# An antibody Fv against a YdhG-like domain

A phenylalanine on a helix, ringed by several antibody side chains, was the landmark of this site on a YdhG-like domain-containing protein from Bacteroidota. All structures and binding effects here were computational predictions, with no experimental measurements behind them.

Target sequence: MSSKNVTDFIANLDHPFKKEFLELRKVILENIPNGNEHIKWNAPSYQINDTDFLTFKLMPPKNIQLVFHRGAKVKEMPKDKLIEDAFGLLKWAANDRAVATFNSMEEVENLKFQLIETINKWVKAL

Starting Fv: VH: QVQLQQSGPELVRPGVSVKISCKGSGHNFTDYTMHWVRQSHVKSLEWIGVIGGYTGYANYNQRFKGKATMTVDKSSSTAYLELARLTSEDSAIYYCSRGRGSETDPEGYWGQGTTLTVSS VL: DIMLTQSPLSLPVSLGDQASISCRSSQGLLRGDGNNALEWYLQKPGQSPKLLIYKASNRLSGVPDRFSGSGSGTDFILKISRVEAEDLGVYYCFQSLFMPFTFGGGTKLEIK

Modelled complex:
């Protein structure tokens, strides 16, 4: 469910990778049926059960990135990476924070399956 | 111990459909993806596609779109490959293979193969 | 589609020989995580394929150290330092960077 604030954000978005962003947004929304969309950190962000777990990173405007995380509330750091990343999609910043990067529409299309599976694994691990 | 047990050999007439099964055990089926691969004398190993064990989302090699349909049954830990409008060119050994879960885990597990013979 | 070309198609050896198998990709196989999405499989007669090497150079646990994988970009090599009878069969390279995933055509390692 998208808020009016996200709709306004998209209407005003001037980004060289806007088409890629829109396709990734569609994939995310289709794969979080009980989730919510809102603006956090100046970009669309996605919640399951009041926990933000996936947030767009649109700056710098040279690609589109998706940040996988566990929200703002401090929790015990996992002993190992939160999920097994069999596809090599993620670059890890911490055991519970990782980034997927998309540099073109071709990459969005070619990594769509991997993204869907990664979202599912991350949500199950929350 | 991870095992993938496939259904037995099939001998069928052209024009019919067949459904091959692949039952996983020794692991949490829904945590993994399942790949389907065929092997023939003419074209050797061909990747058919992959399906998510939990999501049921499938990605098909374009060469098999309309020919192959992949499904999963989470409750029985079983993946299925259905092949339609069979011709003699579909005669091959069909394998399921579980997607790998980590960088160091021996998770490249394969089923034993299902031989399909399409004979007029 | 990413094409993988293996050479040679057949590699006759004597036991104890060194063997070298090439896999050339039509495009680079580097993933976003910095690893090459290239695997090597061995299929022994009457068996399903078995994984030997992943990420171009990482041996799967239990694979003897006489097997080594190397290369990056588009050119990859599997080496066997001292061939044993159990190493005979068909070797395939496989890319898992972009769907559809693809196999090389195979290299048959066989006795002279």
């Amino acid at each position: 469910m998208s808020s009016k604030n996200v709709t306004d954000f998209i209407a005003n978005l001037d980004h060289p990778f806007k088409k890629e962003f829109l396709e990734l947004r569609k994939v995310i929304l289709e794969n979080i049926p009980n989730g919510n969309e809102h603006i956090k950190w100046n970009a669309p962000s996605y919640q399951i059960n009041d926990t933000d777990f996936l947030t767009f990173k649109l700056m710098p405007p040279k690609n589109i990135q998706l940040v996988f995380h566990r929200g703002a509330k401090v929790k015990e750091m996992p002993k190992d990476k939160l999920i097994e990343d069999a596809f090599g999609l993620l670059k890890w910043a911490a055991n519970d924070r990782a980034v997927a990067t998309f540099n073109s529409m071709e990459e969005v299309e070619n990594l769509k399956f991997q993204l869907i599976e990664t979202i599912n694994k991350w949500v199950k691990a929350l | 111990q991870v095992q993938l047990q496939q259904s037995g050999p099939e001998l069928v007439r052209p024009g019919v459909s067949v459904k091959i099964s692949c039952k996983g055990s020794g692991h949490n089926f829904t945590d993994y993806t399942m790949h389907w691969v065929r092997q023939s004398h003419v074209k050797s190993l061909e990747w058919i596609g992959v399906i998510g064990g939990y999501t049921g989302y499938a990605n098909y090699n374009q060469r098999f779109k309309g020919k192959a349909t992949m499904t999963v049954d989470k409750s029985s830990s079983t993946a299925y490959l259905e092949l339609a409008r069979l011709t003699s060119e579909d005669s091959a050994i069909y394998y399921c293979s579980r997607g790998r879960g980590s960088e160091t885990d021996p998770e490249g597990y394969w089923g034993q193969g299902t031989t399909l013979t399409v004979s007029s | 589609d990413i094409m993988l070309t293996q050479s040679p198609l057949s590699l006759p050896v004597s036991l104890g020989d060194q063997a070298s198998i090439s896999c050339r990709s039509s495009q680079g196989l580097l993933r976003g995580d910095g690893n090459n999405a290239l695997e090597w499989y061995l299929q022994k007669p009457g068996q399903s394929p078995k994984l030997l090497i992943y990420k171009a150079s990482n041996r799967l646990s239990g694979v003897p150290d006489r097997f080594s994988g190397s290369g990056s970009g588009t050119d990859f090599i599997l080496k066997i330092s001292r061939v044993e009878a159990e190493d005979l069969g068909v070797y395939y390279c496989f890319q898992s960077l972009f769907m559809p995933f693809t196999f090389g055509g195979g290299t048959k390692l066989e006795i002279k």

Residues were numbered sequentially along each chain, not by an antibody scheme. The phenylalanine, target F113, sat in a helical stretch running from E107 to K124, with a loop at E84 to G88 alongside. The starting Fv served as the first lead.

## Heavy-chain V to F at position 50, Y to D at 54 and R to N at 100; light-chain M to W at 99

Heavy-chain V50 and light-chain M99 both rested on target F113. Heavy-chain Y54 lay against target N120, and heavy-chain R100 grazed target A86.

Looking at these four swaps, the predicted binding verdict was strongly unfavorable, and they were dropped. The complex could not be placed reliably. Two larger rings beside F113 may have crowded it, but no single swap could be blamed.

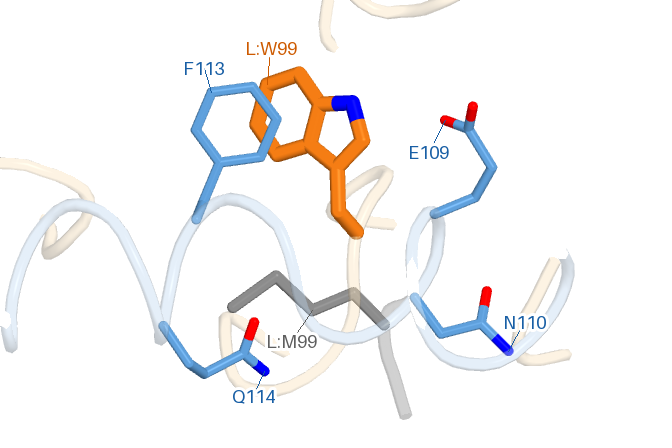
Light-chain M to W at position 99 near target N110 and F113, with the old side chain gray, the new one orange and target residues blue. In every panel, a dashed line is a polar contact in that particular model; the text follows the consensus of the predictions, so the two can differ.

## Light-chain M to T at position 99

This swap shortened the CDR-L3 side chain that leaned on target F113.

With threonine there, the binder was expected to bind much more tightly, and the variant became the current lead. T99 gave up the F113 contact but hydrogen-bonded to the backbone of target N110, including a backbone-to-backbone bond. Light-chain R31 gained a hydrogen bond to the target F87 backbone, and the light-chain L97 backbone gained one to target Q114. The smaller residue probably let the loop settle closer to the helix.

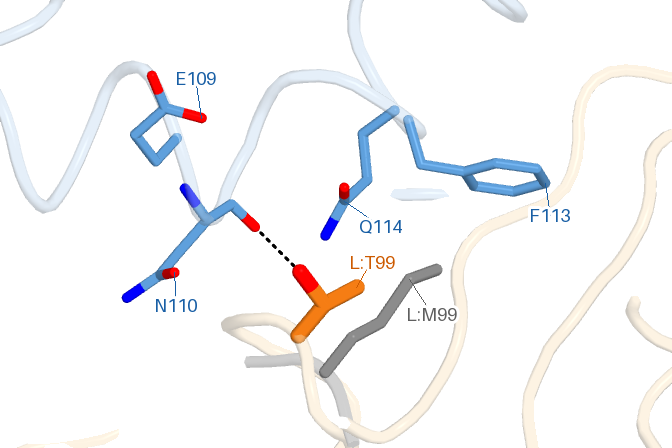
Light-chain M to T at position 99, with target E109, N110, F113 and Q114.

## Heavy-chain Y to D at position 54 and T to N at 104; light-chain G to R at 32 and D to N at 33

Heavy-chain Y54 touched target N120, while heavy-chain T104 had no lasting contact. Light-chain G32 and D33 both made backbone hydrogen bonds with target G88.

In simulations of the complex, this variant was predicted to bind more favorably than the current lead and replaced it, carrying all four swaps forward. Heavy-chain D54 hydrogen-bonded to target N120 and formed a salt bridge with K124, while heavy-chain N104 remained without a partner. Light-chain R32 formed a salt bridge with target E107, and N33 still touched G88, though both backbone bonds were lost. Better charge pairing may have helped, but no swap was isolated.

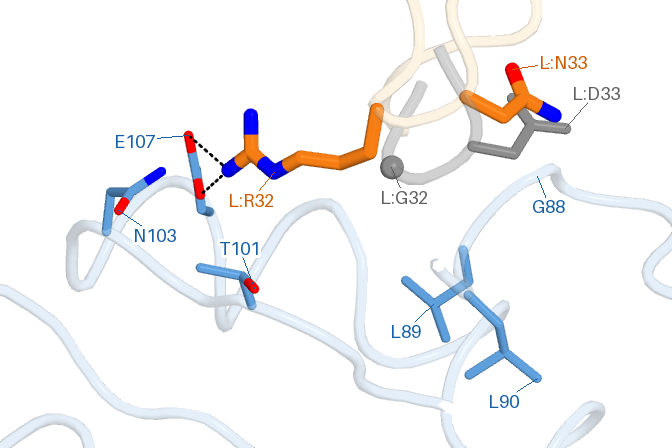
Light-chain G to R at position 32 and D to N at 33, near target G88 and E107.

## Heavy-chain Y to Q at position 57

Y57, in CDR-H2, lay across target F113 and I116.

The predicted verdict on glutamine was neutral, and the lead was kept. Q57 touched only I116, which suggested that this ring's contact with F113 was dispensable.

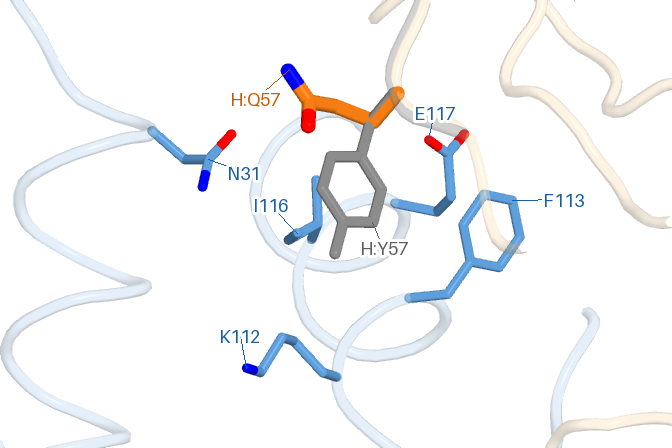
Heavy-chain Y to Q at position 57, near target F113 and I116.

## Light-chain R to S at position 32, L to F at 97, F to Y at 98 and T to L at 99

Light-chain R32 paired with target E107, and the L97 backbone bonded to target Q114. Light-chain F98 covered target E107, N110 and L111, and T99 held the N110 backbone.

With these swaps, the binder was expected to bind far less tightly, so none was kept. Y98 added a hydrogen bond to E107, and L99 rested on target F113 and Q114. However, S32 lost the salt bridge, F97 only brushed the helix, and the bonds to N110 and Q114 disappeared. Those polar losses probably outweighed the added contacts.

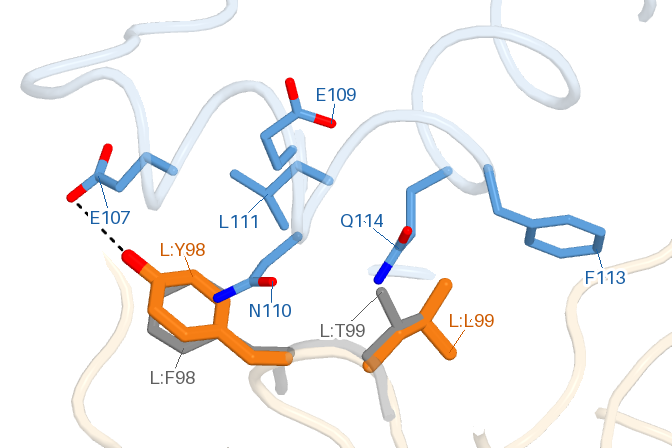
Light-chain F to Y at position 98 and T to L at 99, near target E107, N110 and F113.

## Heavy-chain T to A at position 33, V to Q at 50, I to T at 51 and R to Y at 100

Heavy-chain T33 touched target F113 and E117, and V50 sat against F113. Heavy-chain I51 and R100 only skimmed target F113 and A86, respectively.

In simulations, this variant was predicted to bind far less favorably than the current lead and was set aside. A33 lost E117, Q50 and T51 stayed by F113, and Y100 reached target F87. The unedited light-chain L97 and T99 lost their hydrogen bonds to target Q114 and N110, suggesting that the heavy-chain changes had shifted the fit across the interface.

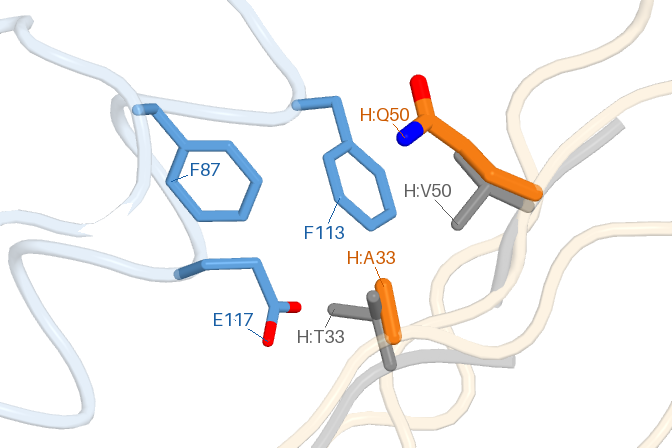
Heavy-chain T to A at position 33 and V to Q at 50, with target F87, F113 and E117.

## Heavy-chain T to Y at position 55 and R to M at 100; light-chain R to F at 31 and T to Y at 99

Heavy-chain T55 hydrogen-bonded to target E117, and R100 lightly touched target A86. Light-chain R31 and T99 bonded to the backbone at target F87 and N110, respectively.

Looking at this set, the computed binding verdict was strongly unfavorable, and the lead stood. No dependable arrangement of the complex emerged. Replacing three hydrogen-bonding residues with bulky rings may have removed anchors and added crowding at once.

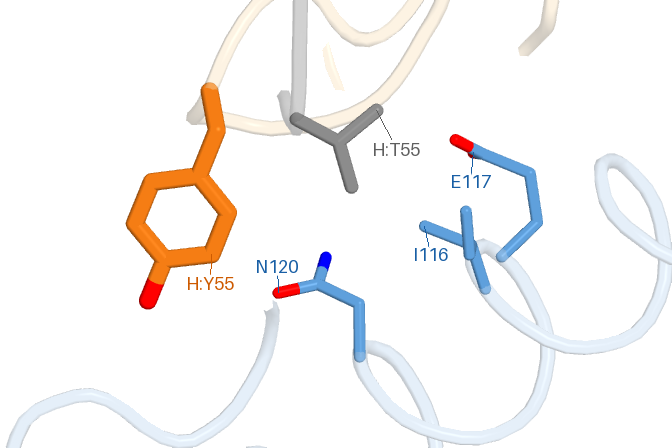
Heavy-chain T to Y at position 55, with the variant laid onto the earlier design's pose, beside target I116, E117 and N120.

## Light-chain L to T at position 97

L97 reached target Q114 through a backbone hydrogen bond.

With threonine, the binder was expected to bind about as tightly, and L97 stayed. The bond survived, as might be expected of a contact made without the side chain. Light-chain R31 and R32 gained contacts around the target loop, while light-chain F98 lost target E107.

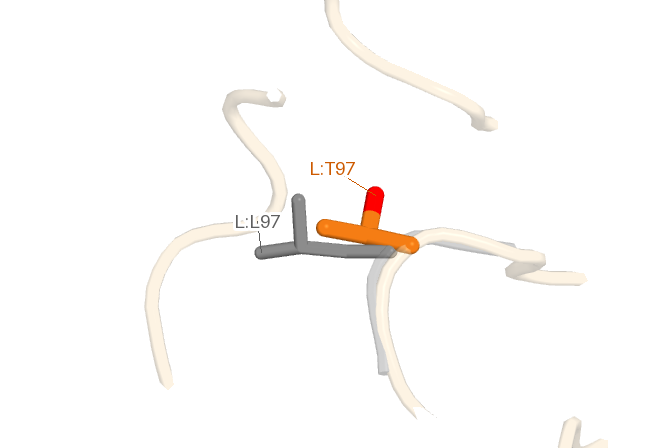
Light-chain L to T at position 97, with no target residue close enough to be drawn.

## Heavy-chain D to R at position 54

This swap reversed the charge of D54, which bonded to target N120 and paired with K124.

In simulations, the variant was predicted to bind about as favorably as the current lead and was not adopted. R54 kept a hydrogen bond to N120 but put a positive charge near K124. The salt bridge therefore seemed to contribute little.

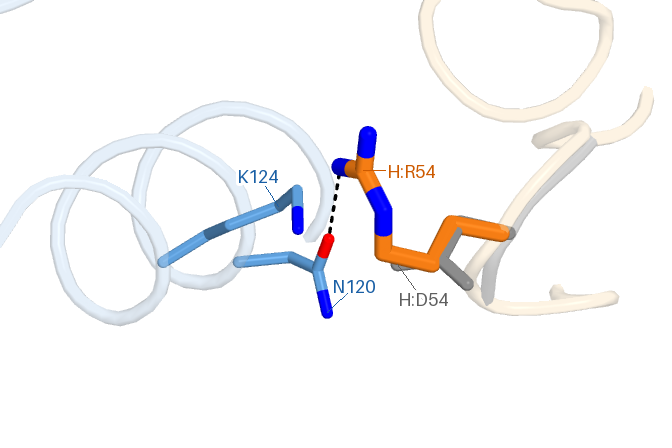
Heavy-chain D to R at position 54, with target N120 and K124.

## Heavy-chain D to E at position 31

In the current lead, this CDR-H1 aspartate only grazed target K121 and K124.

The predicted verdict on the longer acid was neutral, and D31 remained. E31 merely brushed K121, so the extra reach produced no salt bridge.

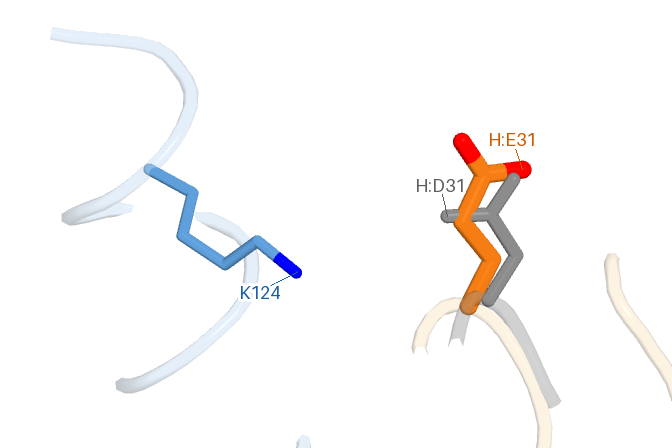
Heavy-chain D to E at position 31, with target K124.

## Heavy-chain S to N at position 102

S102, in CDR-H3, rested against target E84.

With asparagine, the binder was expected to bind roughly as tightly, leaving the lead unchanged. N102 added a hydrogen bond to E84, which perhaps only replaced one that the glutamate could make with water.

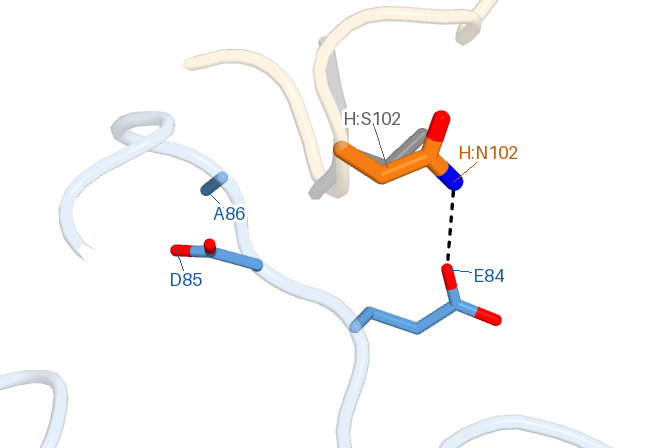
Heavy-chain S to N at position 102, with target E84, D85 and A86.

## Heavy-chain Y to L at position 57 and E to W at 103; light-chain R to E at 32 and F to H at 101

Heavy-chain Y57 covered target F113 and I116, and E103 skimmed target D85, A86 and G88. Light-chain R32 paired with target E107, and F101 touched target Q114.

In simulations, this variant was predicted to bind less favorably than the current lead and was discarded. L57 kept both contacts, and W103 settled on the target loop. Light-chain E32 traded the salt bridge for target T101 and N103, and H101 lost Q114. Hydrogen bonds from heavy-chain G101 to target K121 and from light-chain R31 to target F87 also vanished. An acid near E107 was one plausible cause among several.

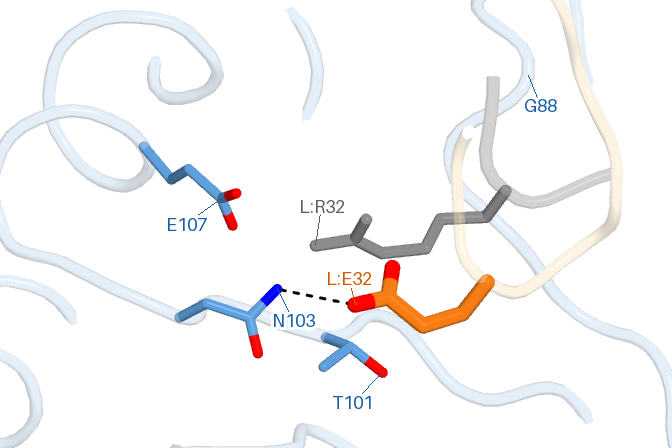
Light-chain R to E at position 32, with target G88, T101, N103 and E107.

## Heavy-chain E to P at position 103

E103 made only glancing contact with target D85, A86 and G88.

Looking at proline, the predicted binding verdict was neutral, and E103 was retained. P103 rested on D85, and heavy-chain T33 and light-chain R32 gained contacts around the same loop. These additions did not explain why the outcome held level.

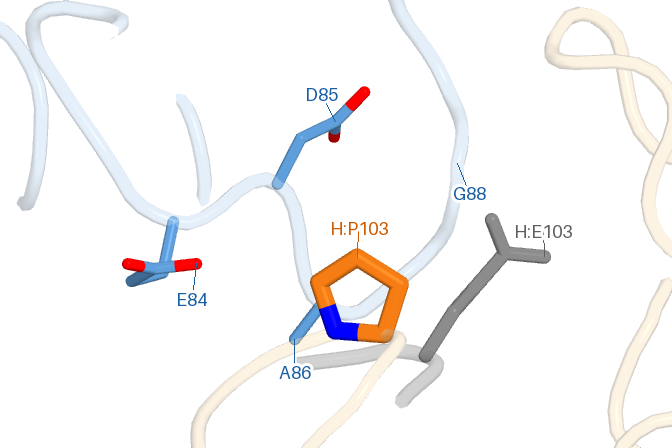
Heavy-chain E to P at position 103, with target E84, D85, A86 and G88.

## Heavy-chain D to A at position 54

This swap removed the carboxylate that engaged target N120 and K124.

With alanine, the binder was expected to bind about as tightly, and D54 stayed. A54 scarcely reached either residue. Since acidic, basic and small side chains fared alike, the earlier four-swap gain probably did not come from the bonds D54 made.

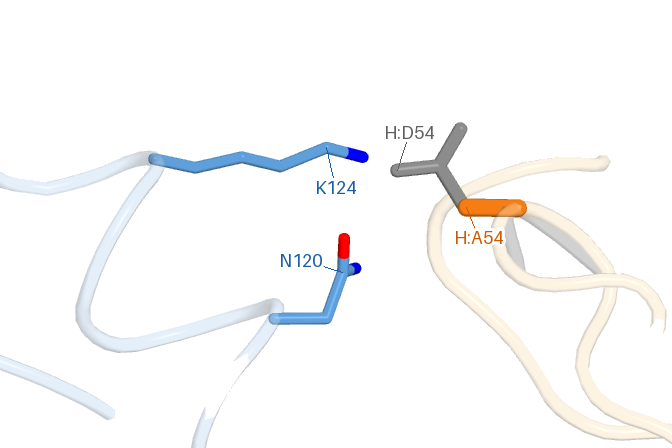
Heavy-chain D to A at position 54, with target N120 and K124.

## Light-chain R to K at position 32

R32, in CDR-L1, formed a salt bridge with target E107.

In simulations, the lysine variant was predicted to bind about as favorably as the current lead, which was kept. K32 preserved the bridge, touched target L89 and bonded to the backbone of target G88 and T101. Either positive side chain appeared to serve.

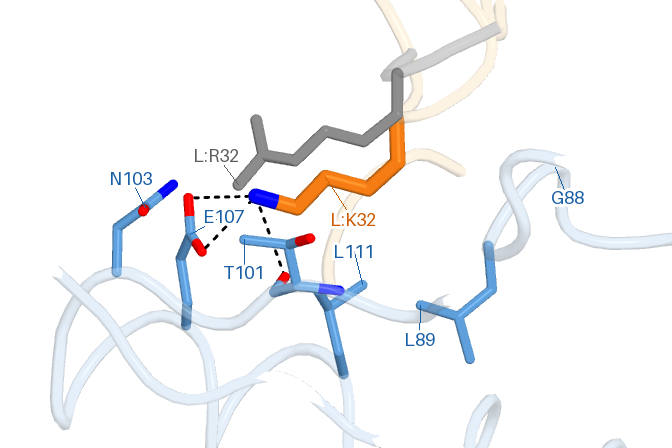
Light-chain R to K at position 32, near target G88, L89, T101 and E107.

## The resulting design

The best design carried heavy-chain D54 and N104 with light-chain R32, N33 and T99. It was predicted to bind far better than the start, with a confidently modelled interface.

Final Fv: VH: QVQLQQSGPELVRPGVSVKISCKGSGHNFTDYTMHWVRQSHVKSLEWIGVIGGDTGYANYNQRFKGKATMTVDKSSSTAYLELARLTSEDSAIYYCSRGRGSENDPEGYWGQGTTLTVSS VL: DIMLTQSPLSLPVSLGDQASISCRSSQGLLRRNGNNALEWYLQKPGQSPKLLIYKASNRLSGVPDRFSGSGSGTDFILKISRVEAEDLGVYYCFQSLFTPFTFGGGTKLEIK

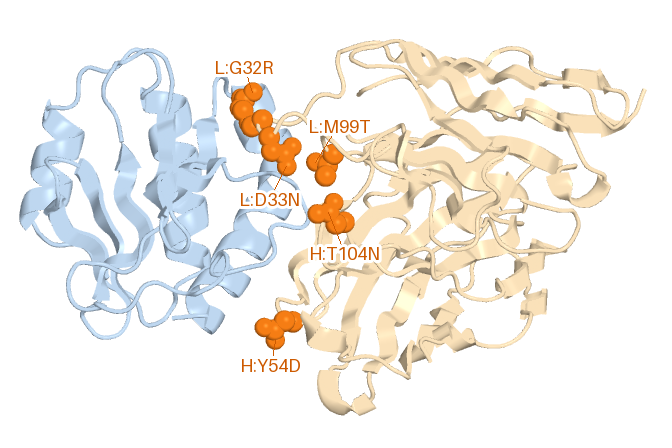
The final complex, with the target pale blue, the binder pale orange and side chains that differ from the start as orange spheres.

## What this target wants

The predictions favored threonine at light-chain 99, small and polar enough to bond to the target N110 backbone. This was the only gain traced to a single swap. Beside it, light-chain F98 covered target E107, N110 and L111, and the backbone at 97 held target Q114 with either leucine or threonine. Arginine or lysine at light-chain 32 suited target E107, while light-chain R31 held the target loop at F87.

On the heavy chain, compact T33 and V50 met target F113, and T55 bonded to target E117. Heavy-chain positions 31, 54, 57, 102 and 103 tolerated the single swaps tried, and extra contacts there brought no predicted gain.

The predictions disfavored designs with bulky residues at light-chain 99, no positive charge opposite target E107, or replacements for heavy-chain T33, V50, T55 or R100. Those setbacks all came from combined swaps, so each remained a caution rather than a rule.